User: The target is the HTH-type transcriptional regulator PuuR from Streptococcus.

Target sequence: MEANQLQKYIAERIRECRKEQNLSQEQLSNQAGLGVKAIQNIENMKYDFKIHTLERVLTALGMTVEDFFNFPLSNNSVPITTLIDNISDLSHTKKLKIISLFNEIVKNID

Starting antibody Fv, numbered sequentially along each chain: VH: QITLKESGPTLVKPTQTLTLTCTVSGFSVRFFQVHWIRQPPGKALEWLGVIFFFEIKFYNAAFMSRLTITKDNSKNQVVLTMNNMDPVDTATYYCARQGLKSKSFAYWGQGTLVTVSS VL: DIQMTQSPSSLSASVGDRVTITCKASQDIGNKLAWYQQKPGKAPKLLIYDTSKLQTGVPDRFSGSGYGTDFTFTISSLQPEDIATYFCQQSRNYIWTFGQGTKLEIK

This is the structural model for those sequences.
């Protein structure tokens, strides 16, 4: 996954989750303890943001990393062979997107 | 407003393939999972399967040999395909979405009754 | 496969009564249990998720408790609009299974 493509994916996902909870960009910024335009800048991809910023946004949304990315994070929850079969059937481009996302999930430590 | 709506044939002959389409509004199937669930008349709900936003799929083992779930992000649609239909497959078919913070079905379509008979 | 067994299969009660429905899982599901209300001709409506958390817009007369294999759903004071079939549902391990339902009627 291109870095800009992952940032775009995250920005769009934040917008969708925020709207579903009936939060304005300013309301979510305040709840995350960020500057008043922070969510606006994130959703419009004004510049790169830090992983700590994403963590604050997820906390303000009341969502875990698993909730936000909607990806199995527990080995006991998913048969590993089923996951391998799903990944193997993807196009090369989609495999790269999954690998990039999975690496970001693993690296997203508080 | 989040909505889901099932569409497709209401009558299918035995051995034929069923294709149902779930059209959603108020969220993007690109970023959210969609489930298929059915309910035979007078019986319990049966979970059929789910497609995740990277096209990762999980199917109920009882149906996985004849069940396929796909999606089209540009049309905001999820498609259920079920081969070799039998009269016991007569049911109301629903598409549904989980809530943001749970694996429970917060949003349901109205359902569509599919009858399998000669 | 995790089987969900509800008790009773049907129930008749008066307005104002406390109603209790139980659900038993064939395996430990932690707290991954939900309760749904379904009225005739309608899709199920989620009432409670993660055993005891009330879905937005659901009246607080509905509650749930339990852990592991034994779960309880309670209506503290039955109202006329609560006539419906109620289902439990587990979501452990990316396999979703439902109980057979409990039909609730008003005397």
């Amino acid at each position: 996954m291109e870095a800009n493509q992952l940032q775009k994916y995250i920005a769009e996902r934040i917008r969708e989750c925020r709207k579903e909870q009936n939060l304005s960009q300013e309301q979510l910024s305040n709840q995350a303890g960020l500057g008043v335009k922070a969510i606006q800048n994130i959703e419009n991809m004004k510049y790169d943001f830090k992983i700590h910023t994403l963590e604050r946004v997820l906390t303000a949304l009341g969502m875990t990393v698993e909730d936000f990315f909607n990806f199995p994070l527990s080995n006991n929850s998913v048969p590993i062979t089923t996951l391998i079969d799903n990944i193997s059937d993807l196009s090369h481009t989609k495999k790269l997107k999954i690998i990039s996302l999975f690496n970001e999930i693993v690296k997203n430590i508080d | 407003q989040i909505t889901l709506k099932e569409s497709g044939p209401t009558l299918v002959k035995p051995t034929q393939t069923l294709t149902l389409t779930c059209t959603v509004s108020g969220f993007s199937v690109r970023f959210f999972q969609v489930h298929w669930i059915r309910q035979p008349p007078g019986k319990a709900l049966e979970w059929l399967g789910v497609i995740f936003f990277f096209e990762i799929k999980f199917y109920n083992a009882a149906f996985m040999s004849r069940l396929t779930i796909t999606k089209d992000n540009s049309k905001n649609q999820v498609v259920l395909t079920m081969n070799n239909m039998d009269p016991v497959d007569t049911a109301t078919y629903y598409c549904a979405r989980q809530g943001l913070k749970s694996k429970s079905f917060a949003y349901w379509g109205q359902g569509t009754l599919v009858t399998v008979s000669s | 496969d995790i089987q969900m067994t509800q008790s009773p299969s049907s129930l008749s009660a008066s307005v104002g009564d406390r109603v209790t429905i139980t659900c038993k899982a064939s395996q430990d599901i932690g707290n991954k249990l939900a309760w749904y209300q379904q009225k005739p001709g309608k899709a199920p409506k989620l009432l409670i998720y993660d055993t005891s958390k009330l879905q937005t817009g659901v009246p607080d007369r509905f509650s749930g408790s339990g852990y592991g294999t034994d779960f309880t759903f309670t209506i503290s004071s039955l109202q006329p609009e609560d006539i419906a079939t109620y289902f439990c549902q587990q979501s452990r391990n990316y396999i979703w299974t439902f109980g057979q339902g409990t039909k609730l009627e008003i005397k």

Advisor: Every structure and effect on binding here is predicted by a model, not measured.

User: What comes of heavy-chain Phe53→Ser and Lys101→Arg with light-chain Asn93→Arg?

Advisor: The set is predicted to be tolerated, and the starting design remains the template, the best so far on which variants are built. Arg101 keeps lysine's hydrogen bond to the target's Leu61 backbone and adds bonds to Gln21 and the Gly62 backbone. Losses may offset this: the small Ser53 gives up target Phe69 and Asn70, and Arg93 leaves target Ser77.

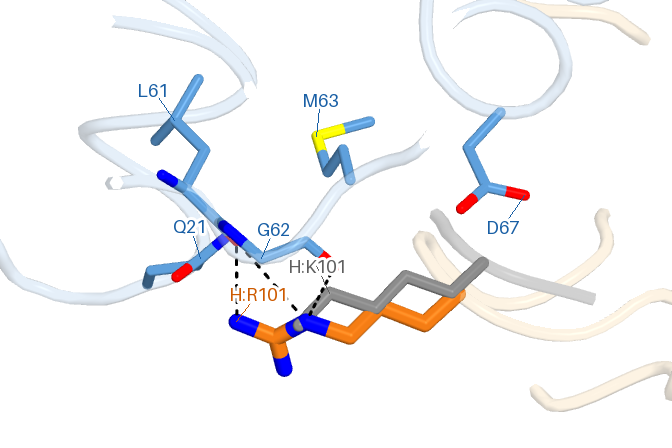
Heavy-chain Lys101→Arg, with the old side chain gray, the new one orange, and target residues including Gln21, Leu61 and Gly62 blue. In every panel, a dashed line is a polar contact in that particular model; the text follows the consensus of the predictions, so the two can differ.

User: And heavy-chain Phe52→Trp, Phe58→Val and Lys101→Pro?

Advisor: This variant is inferior by the score and cannot be placed reliably. In the template, Phe52 rests against target Asn70, and Phe58 against target Pro72, Val78 and Thr82. Resizing both may spoil that fit, while proline cannot supply lysine's hydrogen bond.

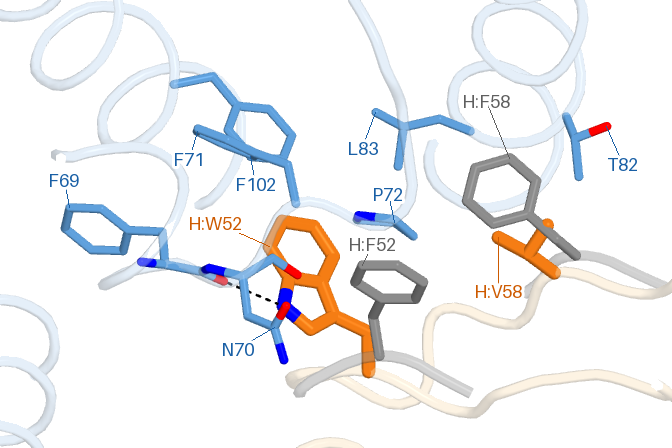
Heavy-chain Phe52→Trp and Phe58→Val near target Asn70, Pro72 and Thr82.

User: What about heavy-chain Arg30→Glu, Phe53→Leu and Leu100→Arg?

Advisor: They are predicted to be severely damaging. The pose is uncertain, so the old contacts offer the only clues. Glu30 reverses a charge that pairs with target Glu12, and Arg100 puts a charge where leucine nestles among target Cys17, Glu20, Gln21 and Met63.

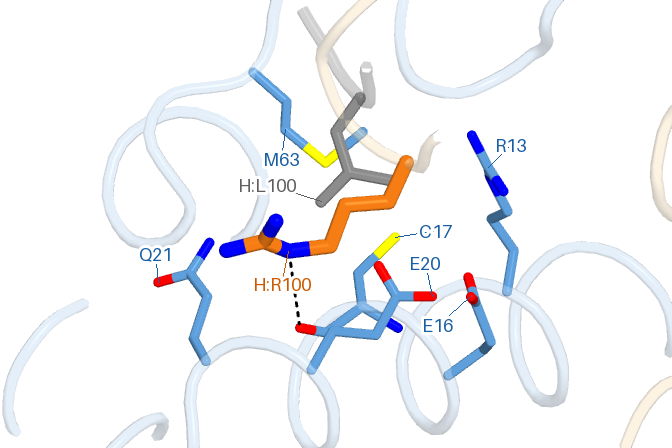
Heavy-chain Leu100→Arg among target Cys17, Glu20, Gln21 and Met63.

User: How do heavy-chain Phe53→Tyr, Phe54→Tyr and Lys103→Val fare?

Advisor: These mutations are predicted to be tolerated, and the template stays. Tyr53 retains only target Tyr9, Tyr54 only target Ile98, and Val103 drops the salt bridge to target Glu66. The lost contacts therefore seem dispensable.

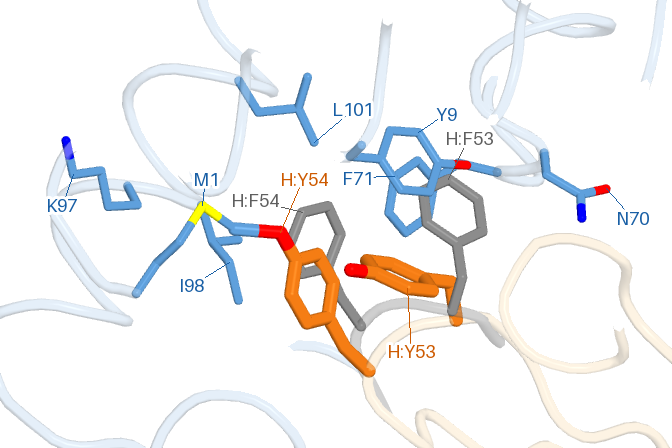
Heavy-chain Phe53→Tyr and Phe54→Tyr beside target Tyr9, Ile98 and Leu101.

User: And heavy-chain Phe53→Trp, Ile56→Ser and Lys57→His?

Advisor: The variant is level with the template by the score and is not kept. Trp53 stays against target Tyr9 and Asn70 and hydrogen-bonds to the Phe69 backbone. That may compensate for positions 56 and 57 letting go of target Asn86 and Ile98.

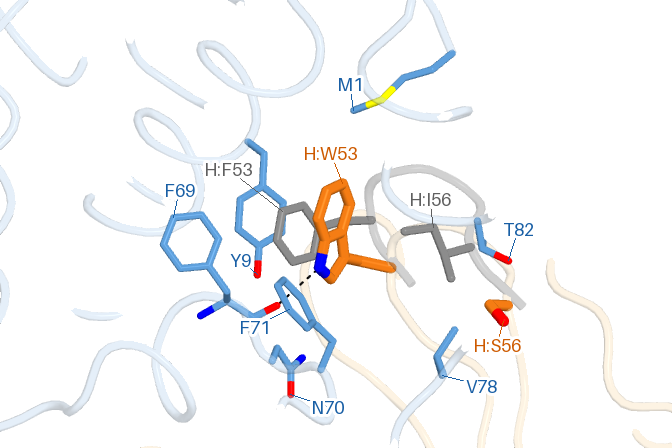
Heavy-chain Phe53→Trp and Ile56→Ser with target Tyr9, Phe69 and Asn70.

User: What happens with heavy-chain Phe31→Tyr, Gln33→Glu and Lys101→Arg?

Advisor: The combination is predicted to be advantageous and becomes the template. Tyr31 preserves the contacts with target Tyr9, Glu12 and Arg13, and Glu33 the hydrogen bond to target Asn70. Arg101, whose guanidinium group can donate hydrogen bonds across a wider span than lysine's amine, again links target Gln21, Leu61 and Gly62. This plausibly helps, but the first variant has the same bonds without a gain, so arginine cannot take sole credit.

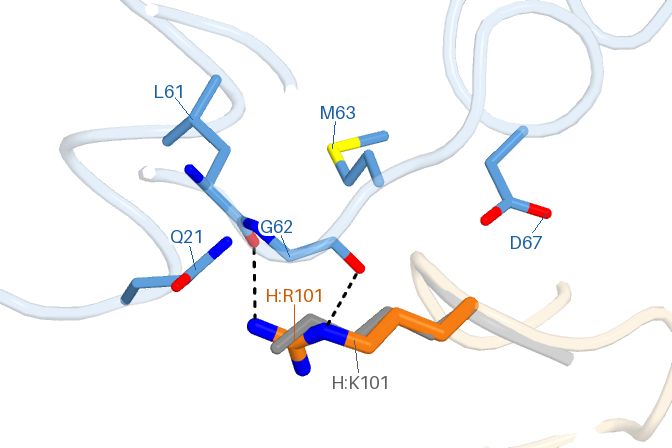
Heavy-chain Lys101→Arg facing target Gln21, Leu61 and Gly62.

User: What about heavy-chain Glu55→Thr, Arg97→Asn and Leu100→Phe?

Advisor: By the score, this is far inferior to the new template, and no dependable pose emerges. It removes the charges behind two salt bridges, Glu55 to target Lys94 and Arg97 to target Glu20, and phenylalanine may crowd leucine's site.

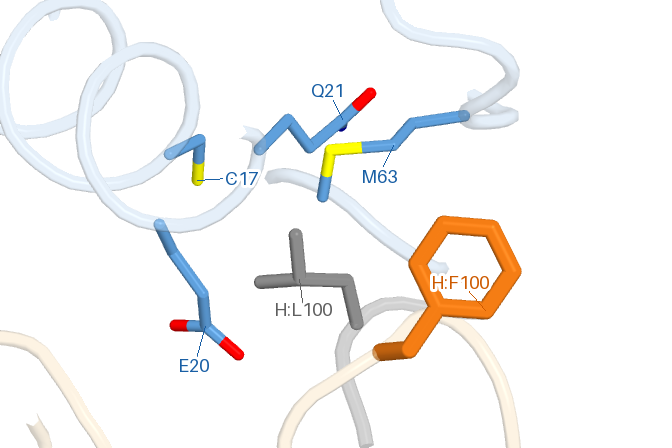
Heavy-chain Leu100→Phe, overlaid on the template's pose, near target Cys17 and Met63.

User: And heavy-chain Leu100→Phe with Phe53→Leu and Glu55→Asp instead?

Advisor: This too is predicted to be very damaging, with no clear placement. Arg97 and the negative charge at 55 survive here, so suspicion falls on the shared Phe100, a rigid ring replacing a branched chain. Still, it is not isolated, since Leu53 also removes a ring next to target Tyr9.

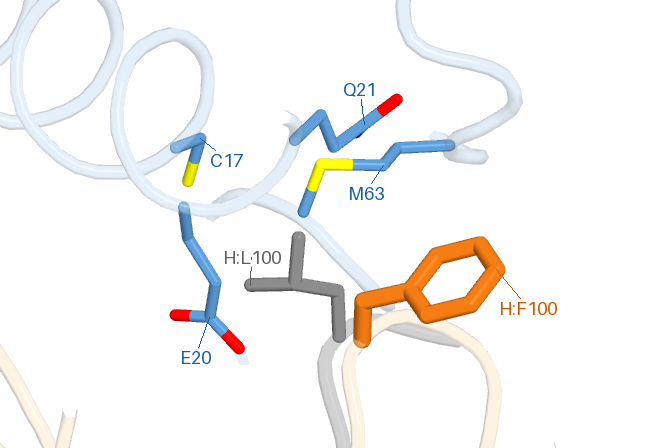
Heavy-chain Leu100→Phe, superimposed on the template's pose, beside target Glu20 and Gln21.

User: What do heavy-chain Glu33→Ile, Glu55→Lys and Phe58→Leu do?

Advisor: They are predicted to be damaging. Nonpolar Ile33 touches target Asn70 but cannot keep the hydrogen bond, Lys55 forfeits the salt bridge to target Lys94, and Leu58 trades target Thr82 for Val78. The missing polar links may account for the decline.

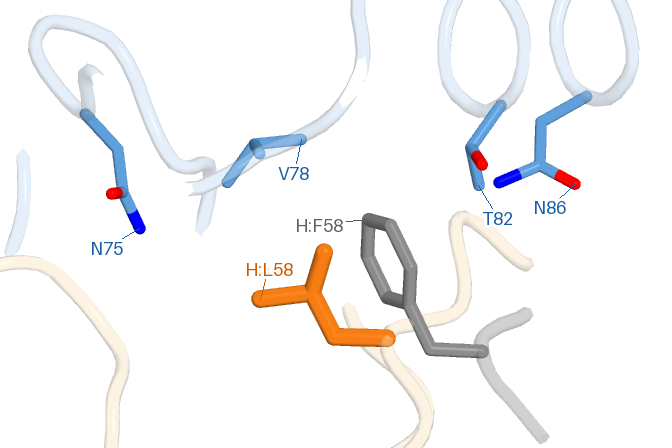
Heavy-chain Phe58→Leu near target Val78 and Thr82.

User: How about heavy-chain Phe27→Tyr and Tyr107→His with light-chain Asn93→Tyr?

Advisor: The result is far inferior by the score, with an unresolved pose. The shorter His107 may miss tyrosine's hydrogen bond to target Glu20. In the template, Phe27 only grazes target Glu16 and Asn93 lies against target Ser77, which says little about their replacements.

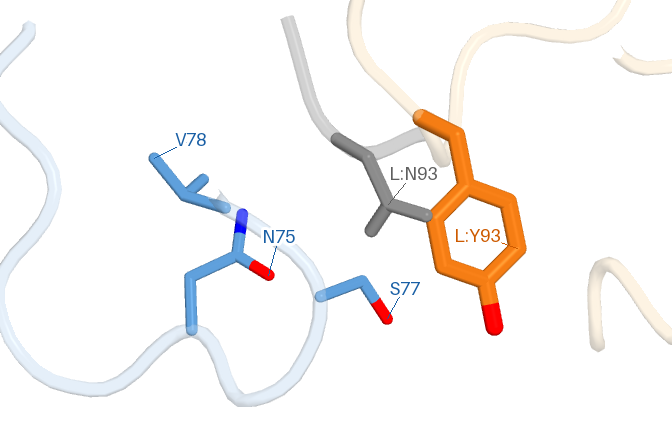
Light-chain Asn93→Tyr, overlaid on the template's pose, near target Asn75, Ser77 and Val78.

User: And heavy-chain Phe32→Tyr and Lys57→Leu with light-chain Asn93→Ser?

Advisor: Together they are predicted to be strongly damaging, and the antibody has no trustworthy placement. Phe32 lies against target Arg13 and Glu16, where an added hydroxyl might fit poorly. Lys57 bonds to target Asn86 through its own backbone, as leucine could, so the old contacts do not readily explain so large a drop.

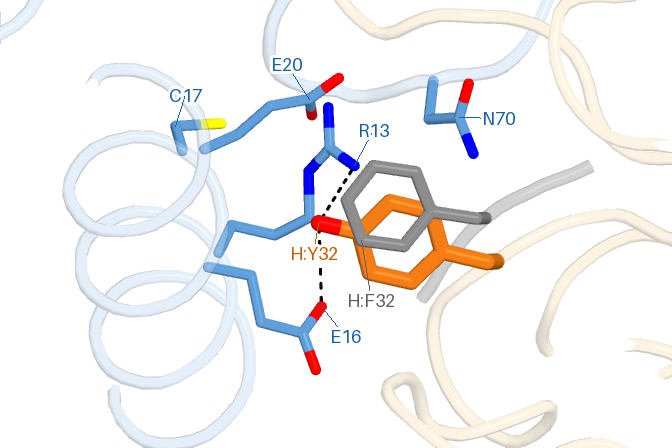
Heavy-chain Phe32→Tyr beside target Arg13, Glu16 and Cys17.

User: What follows from heavy-chain Glu33→Leu, Phe54→Ile and Arg101→His?

Advisor: The variant is inferior by the score. Leu33 loses the hydrogen bond to target Asn70, and the shorter His101 bonds to target Gly62 but no longer to Gln21 or Leu61. Ile54 keeps target Ile98 but not Lys97. A thinner hydrogen-bond network is a likely cause.

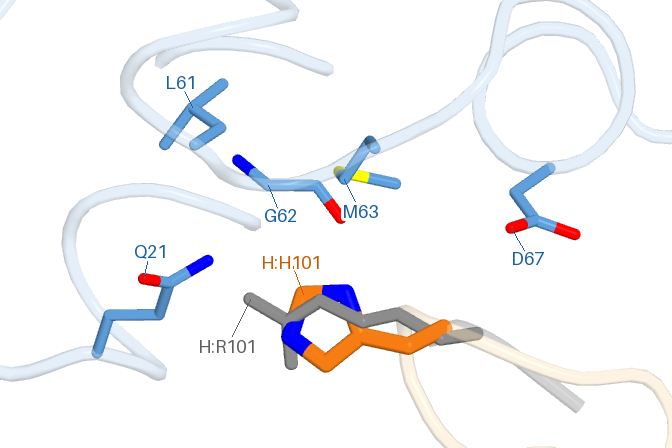
Heavy-chain Arg101→His with target Gln21, Leu61 and Gly62.

User: What about heavy-chain Tyr31→Phe, Phe52→Tyr and Arg101→Pro?

Advisor: These are predicted to be damaging, and the antibody shifts. Phe31 trades packing against target Arg13 for Lys8, while Tyr52 stays on target Asn70. Pro101 touches target Gln21 and Met63 but donates none of arginine's hydrogen bonds, which may be the main cost.

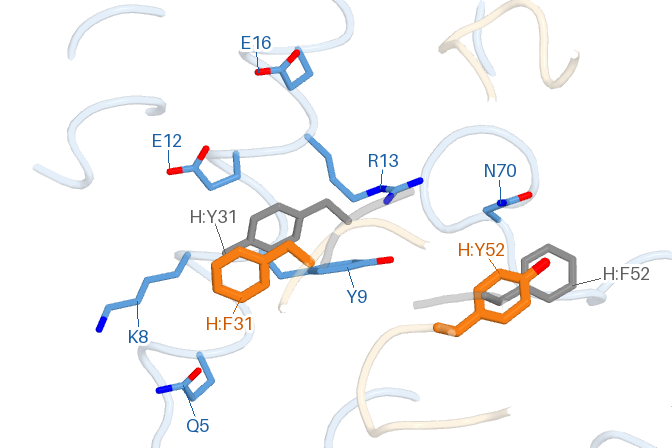
Heavy-chain Tyr31→Phe and Phe52→Tyr near target Lys8, Tyr9, Arg13 and Asn70.

User: And heavy-chain Glu55→Asp with light-chain Arg92→Tyr and Asn93→Asp?

Advisor: The set is predicted to be tolerated, leaving the template unchanged. Asp55, shorter but still negative, keeps the salt bridge to target Lys94. Tyr92 gains a backbone hydrogen bond to target Asn75, Asp93 leaves target Ser77, and heavy-chain Lys103 parts from target Glu66, apparently an even exchange.

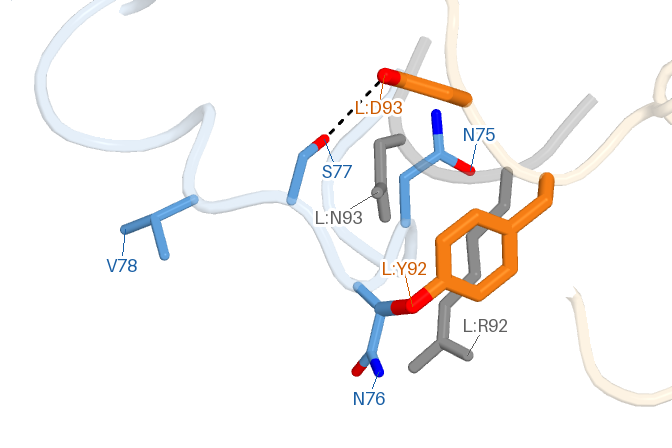
Light-chain Arg92→Tyr and Asn93→Asp beside target Asn75 and Ser77.

User: How do heavy-chain Phe32→Trp, Phe53→Tyr and Phe54→Pro fare?

Advisor: This variant is far superior by the score and becomes the template. In a shifted pose, Trp32 keeps target Arg13 and Glu16, reaches Cys17 and hydrogen-bonds to Glu16, as suits a larger ring bearing an NH donor. Tyr53 adds target Phe71 to Tyr9, while Pro54 releases target Lys97 and Ile98. Heavy-chain Ser28 gains another bond to target Glu16, and heavy-chain Ile56 meets target Pro72. A closer fit to the Glu16 helix may explain the gain, though no mutation is tested alone.

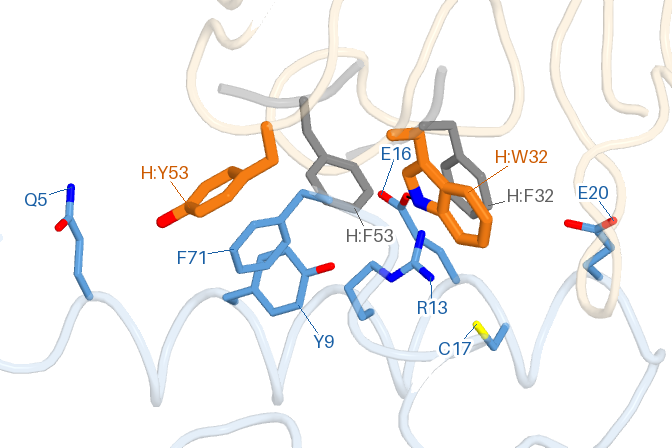
Heavy-chain Phe32→Trp and Phe53→Tyr with target Tyr9, Arg13, Glu16, Cys17 and Phe71.

User: What about heavy-chain Ser28→Asp, Tyr53→Phe and Arg101→Thr?

Advisor: They are predicted to be severely damaging. Asp28 replaces serine's side-chain bond to target Glu16 with a nearby negative charge, probably repelling it. Thr101 touches target Asp67 but abandons the bonds to Gln21, Leu61 and Gly62. Phe53 keeps target Tyr9 and Phe71 and adds Gln5, so it seems less responsible.

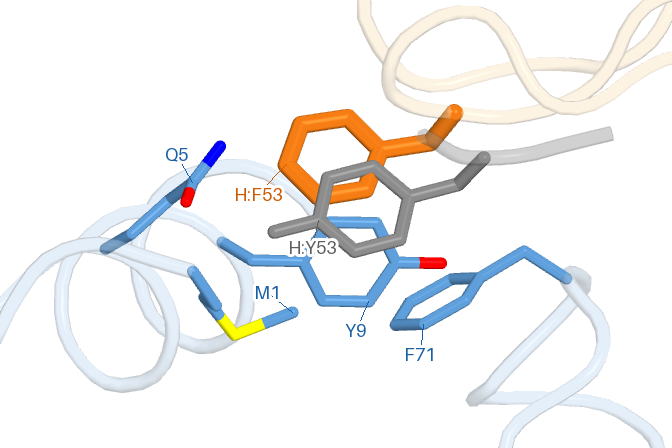
Heavy-chain Tyr53→Phe near target Gln5, Tyr9 and Phe71.

User: And heavy-chain Leu100→Asn and Tyr107→Arg with light-chain Tyr94→Trp?

Advisor: By the score the variant is far inferior, and its pose is uncertain. Polar asparagine may suit leucine's site by target Cys17 and Met63 poorly. The other mutations could disturb Tyr107's hold on target Glu20 and Tyr94's on target Pro72.

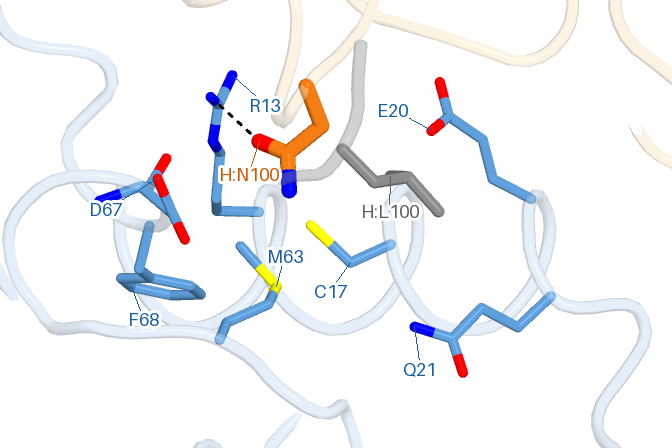
Heavy-chain Leu100→Asn among target Cys17, Glu20, Gln21 and Met63.

User: What comes of heavy-chain Phe27→Arg and Tyr53→Trp with light-chain Tyr94→Val?

Advisor: The combination is predicted to be very damaging, despite new contacts. Arg27 forms a salt bridge with target Glu16, Trp53 leaves target Phe71 for Lys97, Ile98 and Leu101, and Val94 swaps target Pro72 for Ser77 and Val78. The antibody moves and heavy-chain Ser28 loses both bonds to target Glu16, suggesting that the new contacts displace a better arrangement.

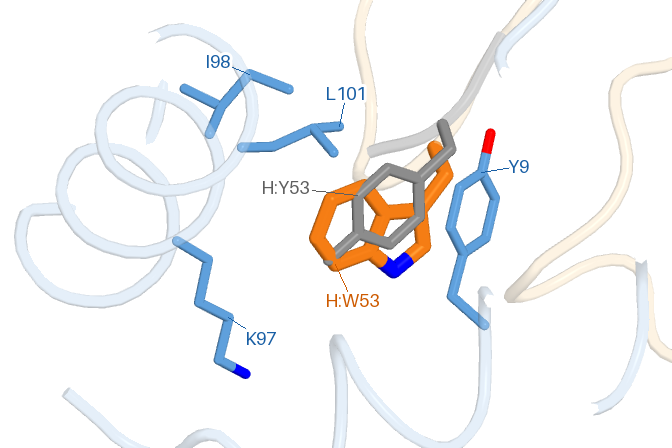
Heavy-chain Tyr53→Trp, with the template overlaid on the variant's pose, near target Tyr9, Lys97, Ile98 and Leu101.

User: Which design is best overall?

Advisor: It carries heavy-chain Phe31→Tyr, Phe32→Trp, Gln33→Glu, Phe53→Tyr, Phe54→Pro and Lys101→Arg. It is far superior to the start by the score, with a confidently predicted interface.

Its sequence: VH: QITLKESGPTLVKPTQTLTLTCTVSGFSVRYWEVHWIRQPPGKALEWLGVIFYPEIKFYNAAFMSRLTITKDNSKNQVVLTMNNMDPVDTATYYCARQGLRSKSFAYWGQGTLVTVSS VL: DIQMTQSPSSLSASVGDRVTITCKASQDIGNKLAWYQQKPGKAPKLLIYDTSKLQTGVPDRFSGSGYGTDFTFTISSLQPEDIATYFCQQSRNYIWTFGQGTKLEIK

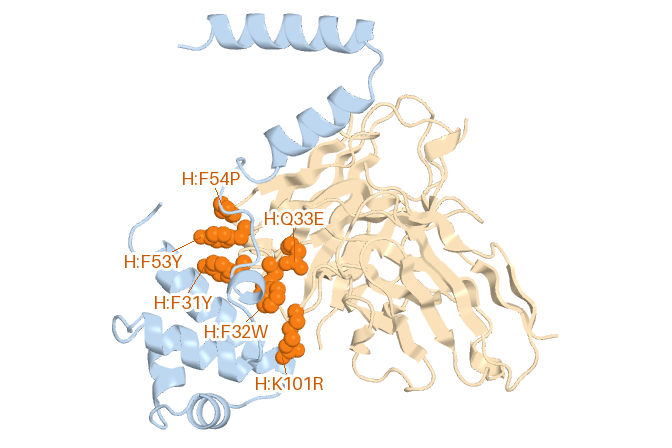
The whole final complex, with the target pale blue, the antibody pale orange and side chains that differ from the start as orange spheres.

User: What does this target want from a binder?

Advisor: The predictions favor a mostly heavy-chain grip on the target helix from Tyr9 to Gln21. Aromatic Tyr31 and Trp32 lie along it, small polar Ser28 bonds to target Glu16, and Arg97 and Tyr107 offer target Glu20 a positive charge and a hydrogen bond. Aliphatic Leu100 fits by target Cys17 and Met63, while a long donor, Arg101, reaches target Gln21 and the Leu61 and Gly62 backbone. Along the target's Asn70 to Pro72 loop, they favor a hydrogen-bonding residue at heavy-chain 33 and rings at heavy-chain 52, 53 and 58 and light-chain 94. Contacts from heavy-chain 54 and 103 appear dispensable.

On the heavy chain, the predictions disfavor an acid at 28, nonpolar residues at 33, aromatic, polar or charged replacements at 100, and shorter side chains at 101. Because the mutations come in groups, each preference remains an inference.